The antibody Fv described here covers a patch of beta strands and adjoining loops on an inhibitor I9 domain-containing protein from Tulasnella calospora MUT 4182.

Target: MSTTGTPTAPRGDGSANYIVVFKTNATQDEISSFIRGVKDQGATVNHTYTNAFKGFSAMMKPAHMRSLREHNIIEYIEPDQIVTISPANPTPQAAEPQK

Starting design: VH: QVQLVQSGAEVKKPGASVKVSCKASGYRFTIYMTSWVRQAPGQGLEWMGVILGSRLTKYAQKLQGRVTMTTDTSTSTAYMELRSLRSDDTAVYYCARYDDKGEDVWGQGTTVTVSS VL: DIQMTQSPSSLSASVGDRVTITCRASEDISNKLSWYQQKPGKAPKLLIYAADTLQTGVPSRFSGSGSGTDFTLTISSLQPEDFATYYCQQLYNLFTFGQGTKLEIK

Predicted structure:
Amino acid sequence: MSTTGTPTAPRGDGSANYIVVFKTNATQDEISSFIRGVKDQGATVNHTYTNAFKGFSAMMKPAHMRSLREHNIIEYIEPDQIVTISPANPTPQAAEPQK
Amino acid sequence: QVQLVQSGAEVKKPGASVKVSCKASGYRFTIYMTSWVRQAPGQGLEWMGVILGSRLTKYAQKLQGRVTMTTDTSTSTAYMELRSLRSDDTAVYYCARYDDKGEDVWGQGTTVTVSS
Amino acid sequence: DIQMTQSPSSLSASVGDRVTITCRASEDISNKLSWYQQKPGKAPKLLIYAADTLQTGVPSRFSGSGSGTDFTLTISSLQPEDFATYYCQQLYNLFTFGQGTKLEIK
Repeated sequence: MSTTGTPTAPRGDGSANYIVVFKTNATQDEISSFIRGVKDQGATVNHTYTNAFKGFSAMMKPAHMRSLREHNIIEYIEPDQIVTISPANPTPQAAEPQK
Repeated sequence: QVQLVQSGAEVKKPGASVKVSCKASGYRFTIYMTSWVRQAPGQGLEWMGVILGSRLTKYAQKLQGRVTMTTDTSTSTAYMELRSLRSDDTAVYYCARYDDKGEDVWGQGTTVTVSS
Repeated sequence: DIQMTQSPSSLSASVGDRVTITCRASEDISNKLSWYQQKPGKAPKLLIYAADTLQTGVPSRFSGSGSGTDFTLTISSLQPEDFATYYCQQLYNLFTFGQGTKLEIK
């Protein structure tokens, strides 16, 4: 048995946003079951995509994301590359992304 | 305060290319799709394509091979490049924020004129 | 491509009239249909999505109905600001628009 499975830091806790894309041939039942399972394992699903692409955006720990990447209905997973913008005072600064 | 601001008007000759930019603000750019829609003078709306994240695209069939949509996620900016321009590509080009509802926030439009 | 045919292409009506615009898809698109309003020189504005769901901030005189291939936009009592061009769009595959319906003052 593993004796050192220490949780990663909080998000606080090391969680990040990911865009998860299903293969074109994934069925609606497979997708629905998959998303339910992801939520049950503690991910926060932000957004689902059903029309142009099949997928979802979710906050989850990197270890959870890596386990999903191996699933046979997953086309790929893209990390969210925008750094968090302070919601209290986001200034539209057309040329300067926040880091 | 969700906003899309597009680059300025362009005048091009047939055979050239145009690249229109669309700067997003007030929302998380990478989790929404950006679509491109054009409208020729006096004509209806024509959907051109959509992009999610940095590279996931779908294009209208008639534009396959001539259009490329990209993003720069560090600047929250979407781009649409249309190549091998013809006079019937003269239109106003819109970017829009897209999710499963459709295009719920639109840019101001960019006029592209193709004439010899 | 899924073809979207609107009827009528243009319509003259008076303030206070009930107006109905239809949209027909060339194949079953479930409820994946949105309606837009566009005034001259302006970007389109989303009115209705999922065939019958009103977008936030849109007046309740607008309503949508239908599923499958046949869809309807209704304005229950036409107001002066409703004179515009209306478009349907299917969101099932490659998201084509209808050709538009121009609503003019009689």

All structures and outcomes below are model predictions, and experiments might show something different. Numbering is sequential along each chain. Each mutant is made from the working design, the best so far, and compared with it.

## Mutant 1

Heavy-chain T30D+S54N+K58L and light-chain K32S replace residues that hydrogen-bond to target D80, E78, A52 and N51, respectively. The mutant is predicted to bind about as well as the working design. The pose shifts, those bonds disappear, and heavy-chain D30 sits near the like-charged target D80. The bonds may be dispensable, or their loss offset.

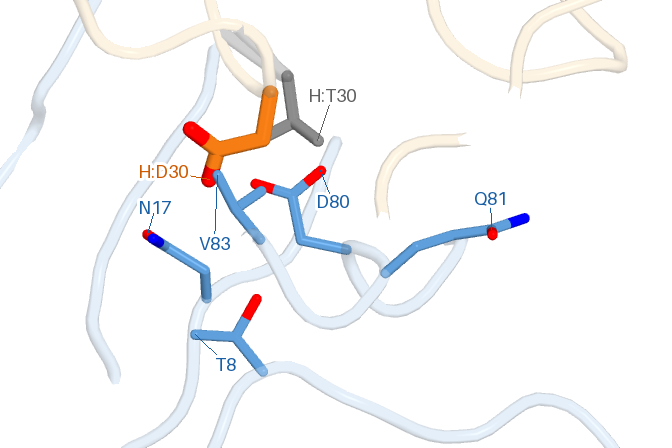
Heavy-chain T30D near target D80 and V83, with the old side chain gray, the new one orange and target residues blue. Throughout, dashed lines are the polar contacts of just the one model drawn; the text follows the consensus of the predictions, so the two can differ.

## Mutant 2

Heavy-chain Y32T removes a ring resting on target H47. Predicted binding is essentially unchanged. The pose shifts and threonine finds no lasting contact, suggesting that the ring contributes little.

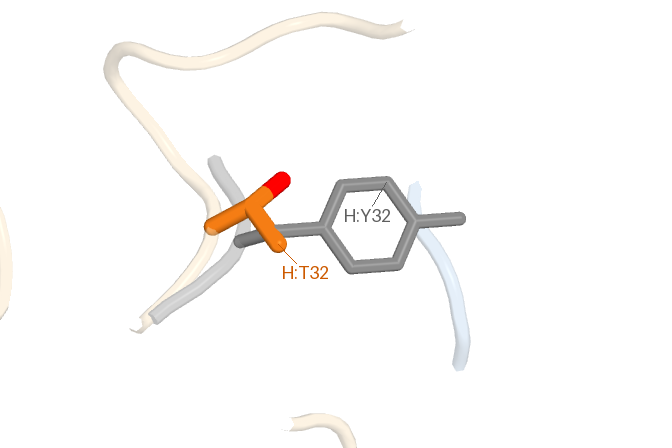
Heavy-chain Y32T, with no target residue close enough to draw.

## Mutant 3

Heavy-chain Y32P+S54H+R55A+D100S changes residues touching target H47, E78, Y76 and the T50–N51 loop. The modelled complex appears far less stable. No reliable pose emerges, so contacts cannot explain the drop.

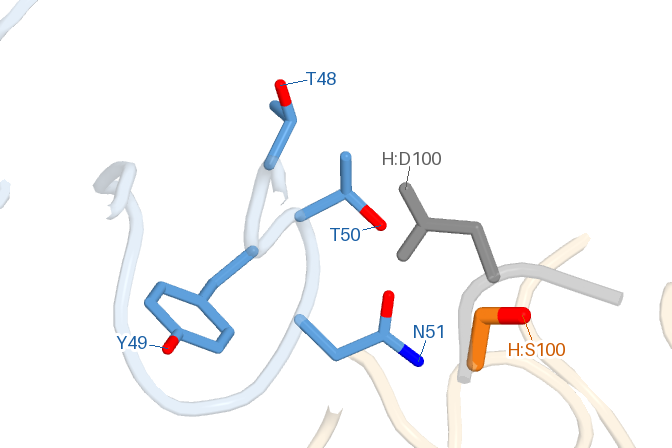
Heavy-chain D100S near target T50 and N51.

## Mutant 4

Heavy-chain I31S+L52M+K58V+D100N alters residues that together cover target I19, H47, S57 and Y49 through F53. It is predicted to yield a far looser binder. The pose is too uncertain to show which mutation is responsible.

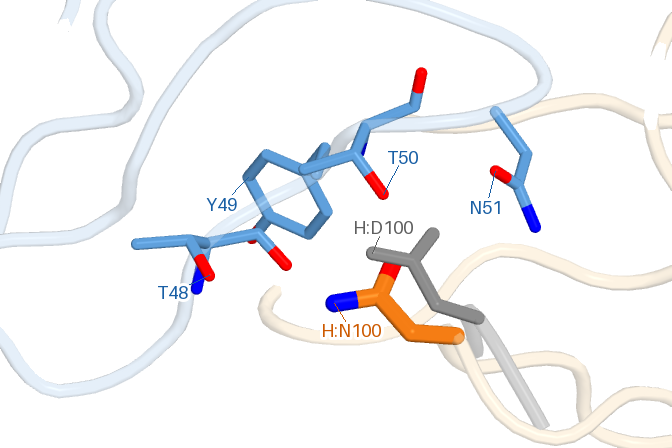
Heavy-chain D100N, overlaid on the earlier pose, near target T50 and N51.

## Mutant 5

Heavy-chain T30F replaces a CDR-H1 threonine that hydrogen-bonds to target D80. The model says it greatly strengthens the interface, and it becomes the working design. In a shifted pose, the ring lies against target I19, E78, P79 and D80. Burying this patch, including the carbon portions of its acidic side chains, probably outweighs the lost bond.

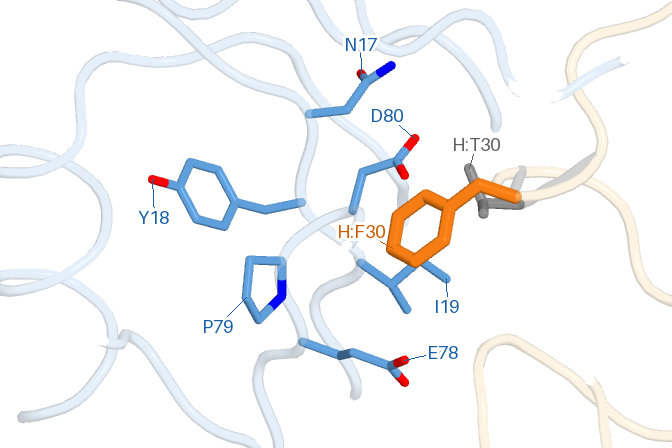
Heavy-chain T30F among target I19, E78, P79 and D80.

## Mutant 6

Heavy-chain Y98L replaces a CDR-H3 tyrosine hydrogen-bonded to target N51. The mutant is expected to bind about as avidly as the working design. Leucine makes no stable contact and heavy-chain D100 loses some hold on target T50, but new packing between heavy-chain V50 and target F53 may compensate.

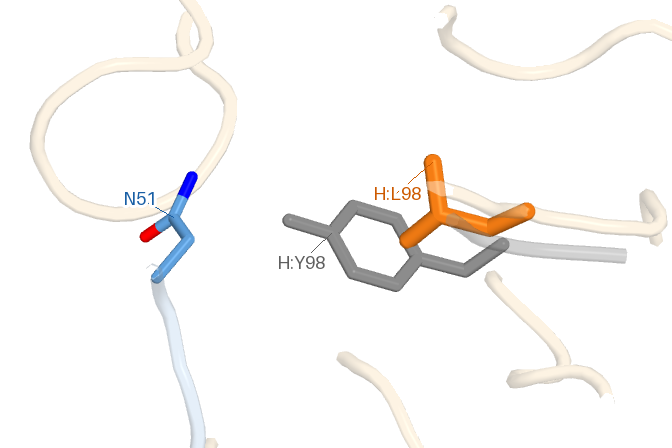
Heavy-chain Y98L near target N51.

## Mutant 7

Heavy-chain F30G+R55F+Y59T+Y98W changes the ring on target I19 and E78–D80, along with residues that touch target Y76, graze Q98 and bond to N51. It makes for a far worse predicted binder. The pose moves, and the new residues at most brush the target. Losing heavy-chain F30 plausibly contributes, given mutant 5.

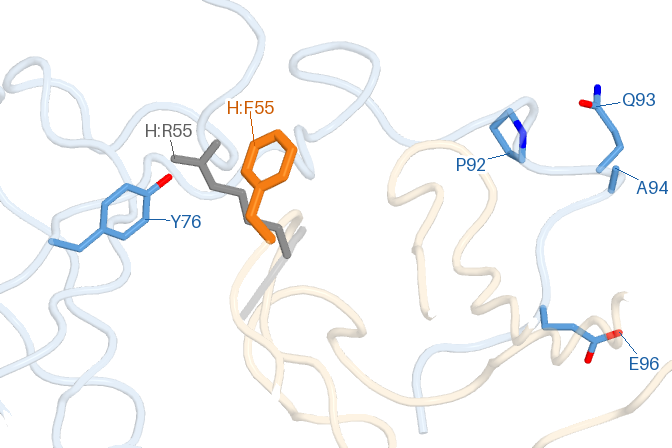
Heavy-chain R55F near target Y76, P92 and A94.

## Mutant 8

Heavy-chain F30K+I31F+Y59Q+D100H replaces the same ring, plus residues that contact target Y49 and S57, graze Q98 and hold T50–N51. The computed complex appears far less stable. The pose shifts: heavy-chain F31 meets target P7, N46 and H47, while the lysine hardly engages and the histidine keeps only a backbone bond to target N51. Lost packing probably outweighs the new contacts.

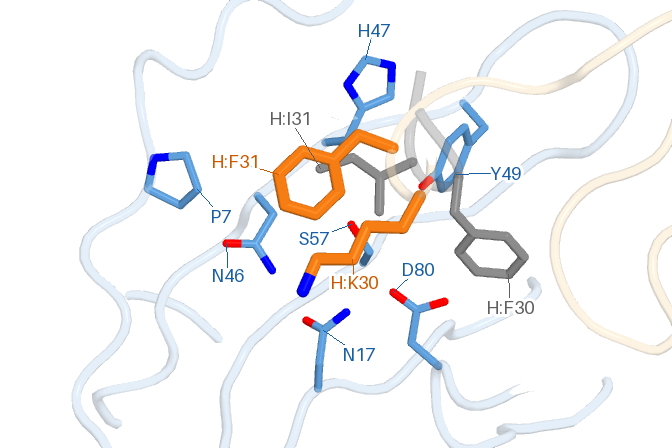
Heavy-chain F30K+I31F near target N17, H47, Y49 and D80.

## Mutant 9

Heavy-chain L56M swaps a CDR-H2 leucine lying against target V21, F53 and Y76. It is expected to yield a binder equivalent to the working design. Methionine keeps the same partners, as seems reasonable for a flexible hydrophobic side chain of similar size.

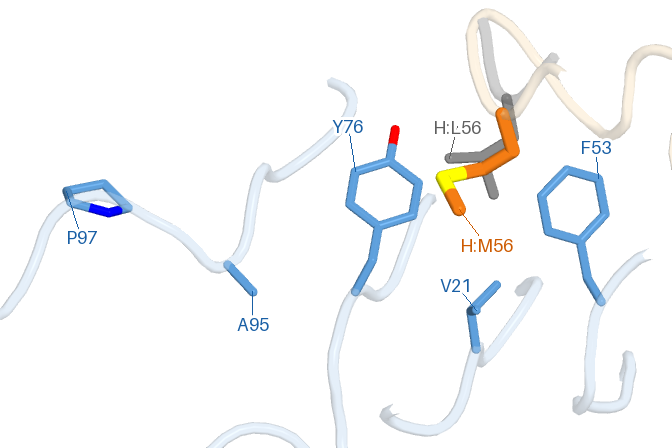
Heavy-chain L56M beside target V21, F53 and Y76.

## Mutant 10

Heavy-chain F29L+S54P+R55Y+L56M changes a residue with no regular target contact, the serine bonded to target E78, and the pair covering target Y76, V21 and F53. The model says it greatly weakens the interface. Proline touches target E78 without hydrogen bonds, and tyrosine loses the packing on target Y76. Heavy-chain L56M alone is predicted to be neutral, which points toward the other mutations.

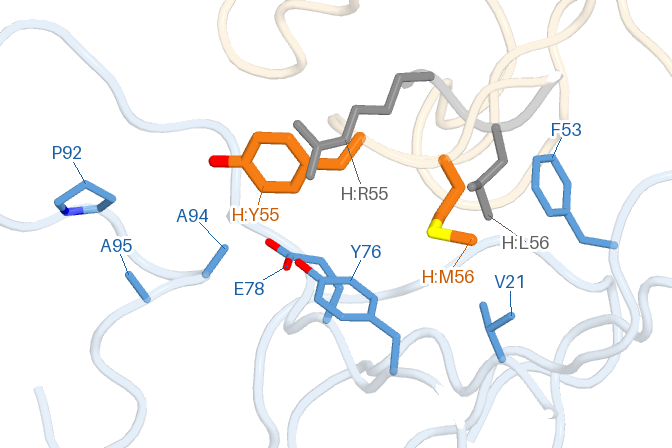
Heavy-chain R55Y+L56M near target V21, F53, Y76 and E78.

## Mutant 11

Heavy-chain I31N+V50T+T57K comes with light-chain L91D. The isoleucine touches target S57 and makes a backbone bond to Y49; the others only skim target N51–F53 and Q98. The mutant is predicted to bind more avidly and becomes the working design.

In a shifted pose, heavy-chain N31 keeps the backbone bond, hydrogen-bonds to target N17 and rests on H47. Light-chain D91 and L94 gain backbone bonds to target N51, while heavy-chain T50 and K57 make no lasting contact. The new polar pairings may outweigh the bonds lost by heavy-chain K58 and Y98, though no single mutation can be credited.

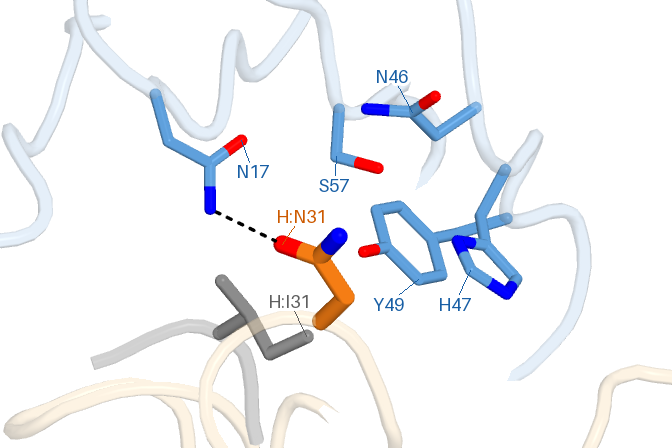
Heavy-chain I31N near target N17, H47 and Y49.

## Mutant 12

Heavy-chain N31F+S54D+D100Y and light-chain D91L replace residues contacting target N17, H47, Y49, E78 and N51. They make for a far worse binder in the prediction. The pose shifts, and phenylalanine adds packing but cannot hydrogen-bond to target N17. Heavy-chain D54 brings negative charge beside target E78, and light-chain L91 loses the bond to target N51. Repulsion and lost bonds may both matter.

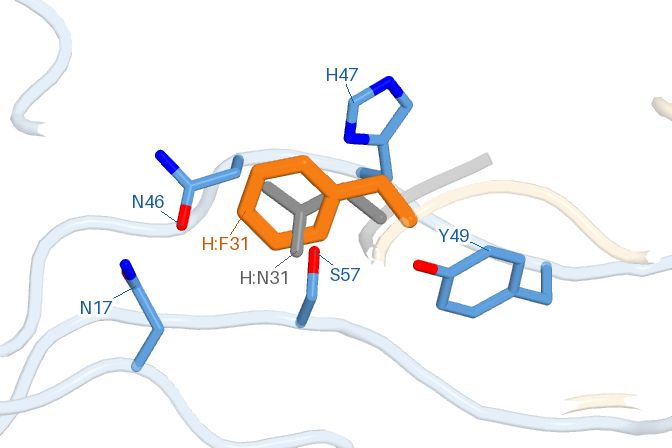
Heavy-chain N31F near target N17, N46, H47 and S57.

## Mutant 13

Heavy-chain R28S+L56Y+K58V+Y98K alters residues that rest on target V21, F53, Y76 and A52 or brush N46 and N51. The modelled complex appears less stable. Of the new side chains, only tyrosine holds a contact, with target F53. The shifted pose gains bonds to target S57 and E78 but loses the light-chain bonds to target N51, which, with the reduced packing, may explain the decline.

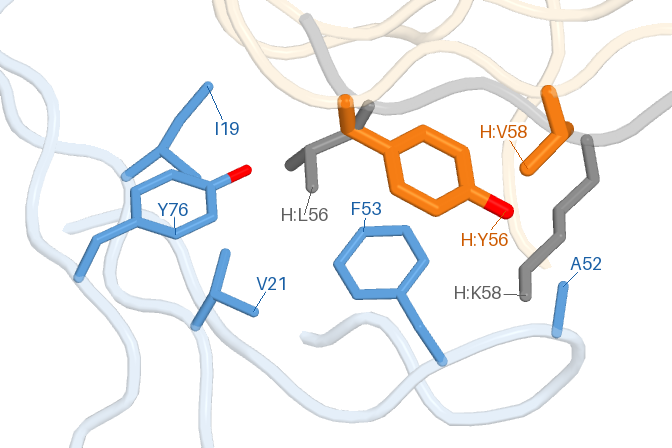
Heavy-chain L56Y+K58V near target V21, A52, F53 and Y76.

## Mutant 14

Heavy-chain Y32L+S54I+R55G+D100E changes the partners of target H47, E78, Y76 and Y49, respectively. It is predicted to yield a far looser binder. Glutamate still touches target Y49, but leucine scarcely reaches H47, only backbone bonds hold E78, and glycine cannot cover Y76. These losses may add up.

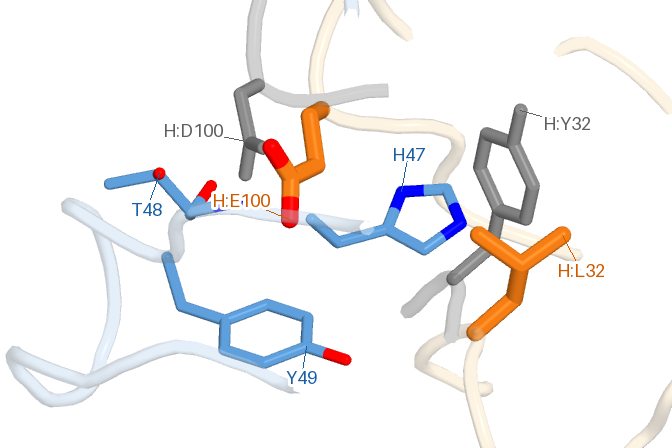
Heavy-chain Y32L+D100E near target H47, T48 and Y49.

## Mutant 15

Heavy-chain L56I reshapes the side chain on target V21, F53 and Y76. The model says interface strength stays about the same. Isoleucine retains target V21 and F53, which apparently suffices, although it leaves Y76 and heavy-chain M33 slips off target Y49.

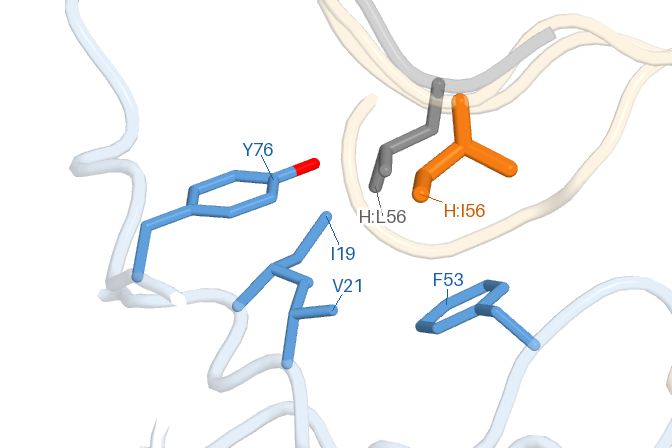
Heavy-chain L56I beside target V21, F53 and Y76.

## Mutant 16

Heavy-chain K58Y replaces a lysine resting on target A52. The mutant is expected to bind far less avidly than the working design. Tyrosine settles on target F53, and heavy-chain L56 loses its packing against target V21 and Y76. The ring may crowd its neighbour off this hydrophobic patch, a cost that new hydrogen bonds elsewhere do not seem to repay.

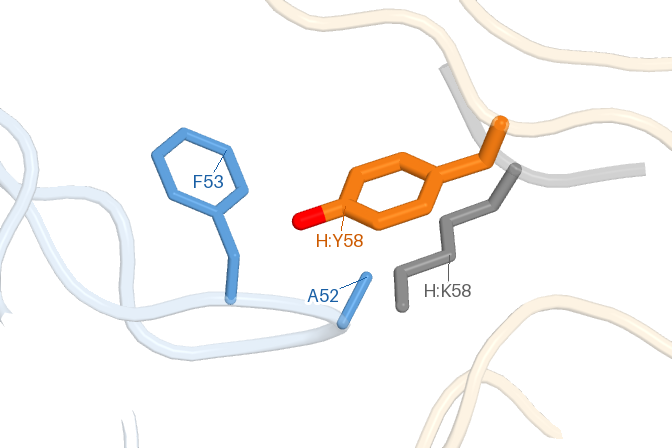
Heavy-chain K58Y beside target A52 and F53.

## What this target wants

The best design is mutant 11, carrying heavy-chain T30F+I31N+V50T+T57K and light-chain L91D. It is predicted to bind far better than the start, with a confidently modelled interface.

Final design: VH: QVQLVQSGAEVKKPGASVKVSCKASGYRFFNYMTSWVRQAPGQGLEWMGTILGSRLKKYAQKLQGRVTMTTDTSTSTAYMELRSLRSDDTAVYYCARYDDKGEDVWGQGTTVTVSS VL: DIQMTQSPSSLSASVGDRVTITCRASEDISNKLSWYQQKPGKAPKLLIYAADTLQTGVPSRFSGSGSGTDFTLTISSLQPEDFATYYCQQDYNLFTFGQGTKLEIK

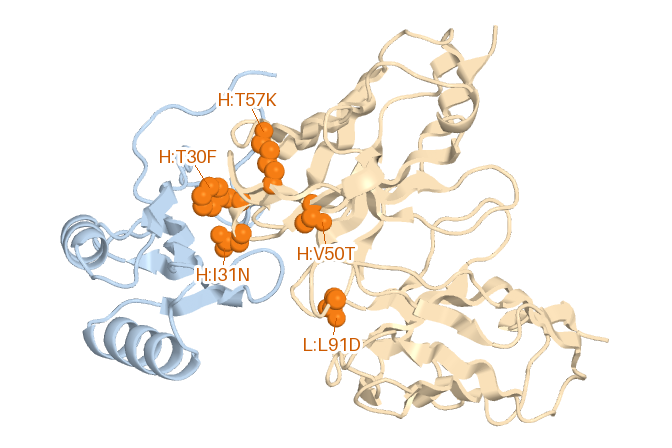
The final complex, with the target pale blue, the binder pale orange and side chains that differ from the start as orange spheres.

The predictions most clearly favor phenylalanine at heavy-chain position 30, covering target I19 and E78–D80. Heavy-chain M33 and L52 supply hydrophobic cover for target Y49 and F53, though neither is tested alone. Heavy-chain position 56 suits a medium nonpolar side chain (leucine, methionine or isoleucine) against target V21 and F53.

Around this core, the favored design has heavy-chain N31 bonding to target N17, heavy-chain S54 to target E78, and light-chain positions 91 and 94 making backbone bonds to target N51. Support for these comes only from combined mutations, and mutant 1 tolerates asparagine at heavy-chain position 54. The rings of heavy-chain Y32 and Y98 appear dispensable where tested singly.

The predictions argue against tyrosine at heavy-chain position 58 and against giving up heavy-chain F30. Acidic, proline or bulky residues at heavy-chain position 54, and replacements of heavy-chain R55 or D100, also warrant caution: all occur in mutants predicted to be far worse, though always alongside other mutations.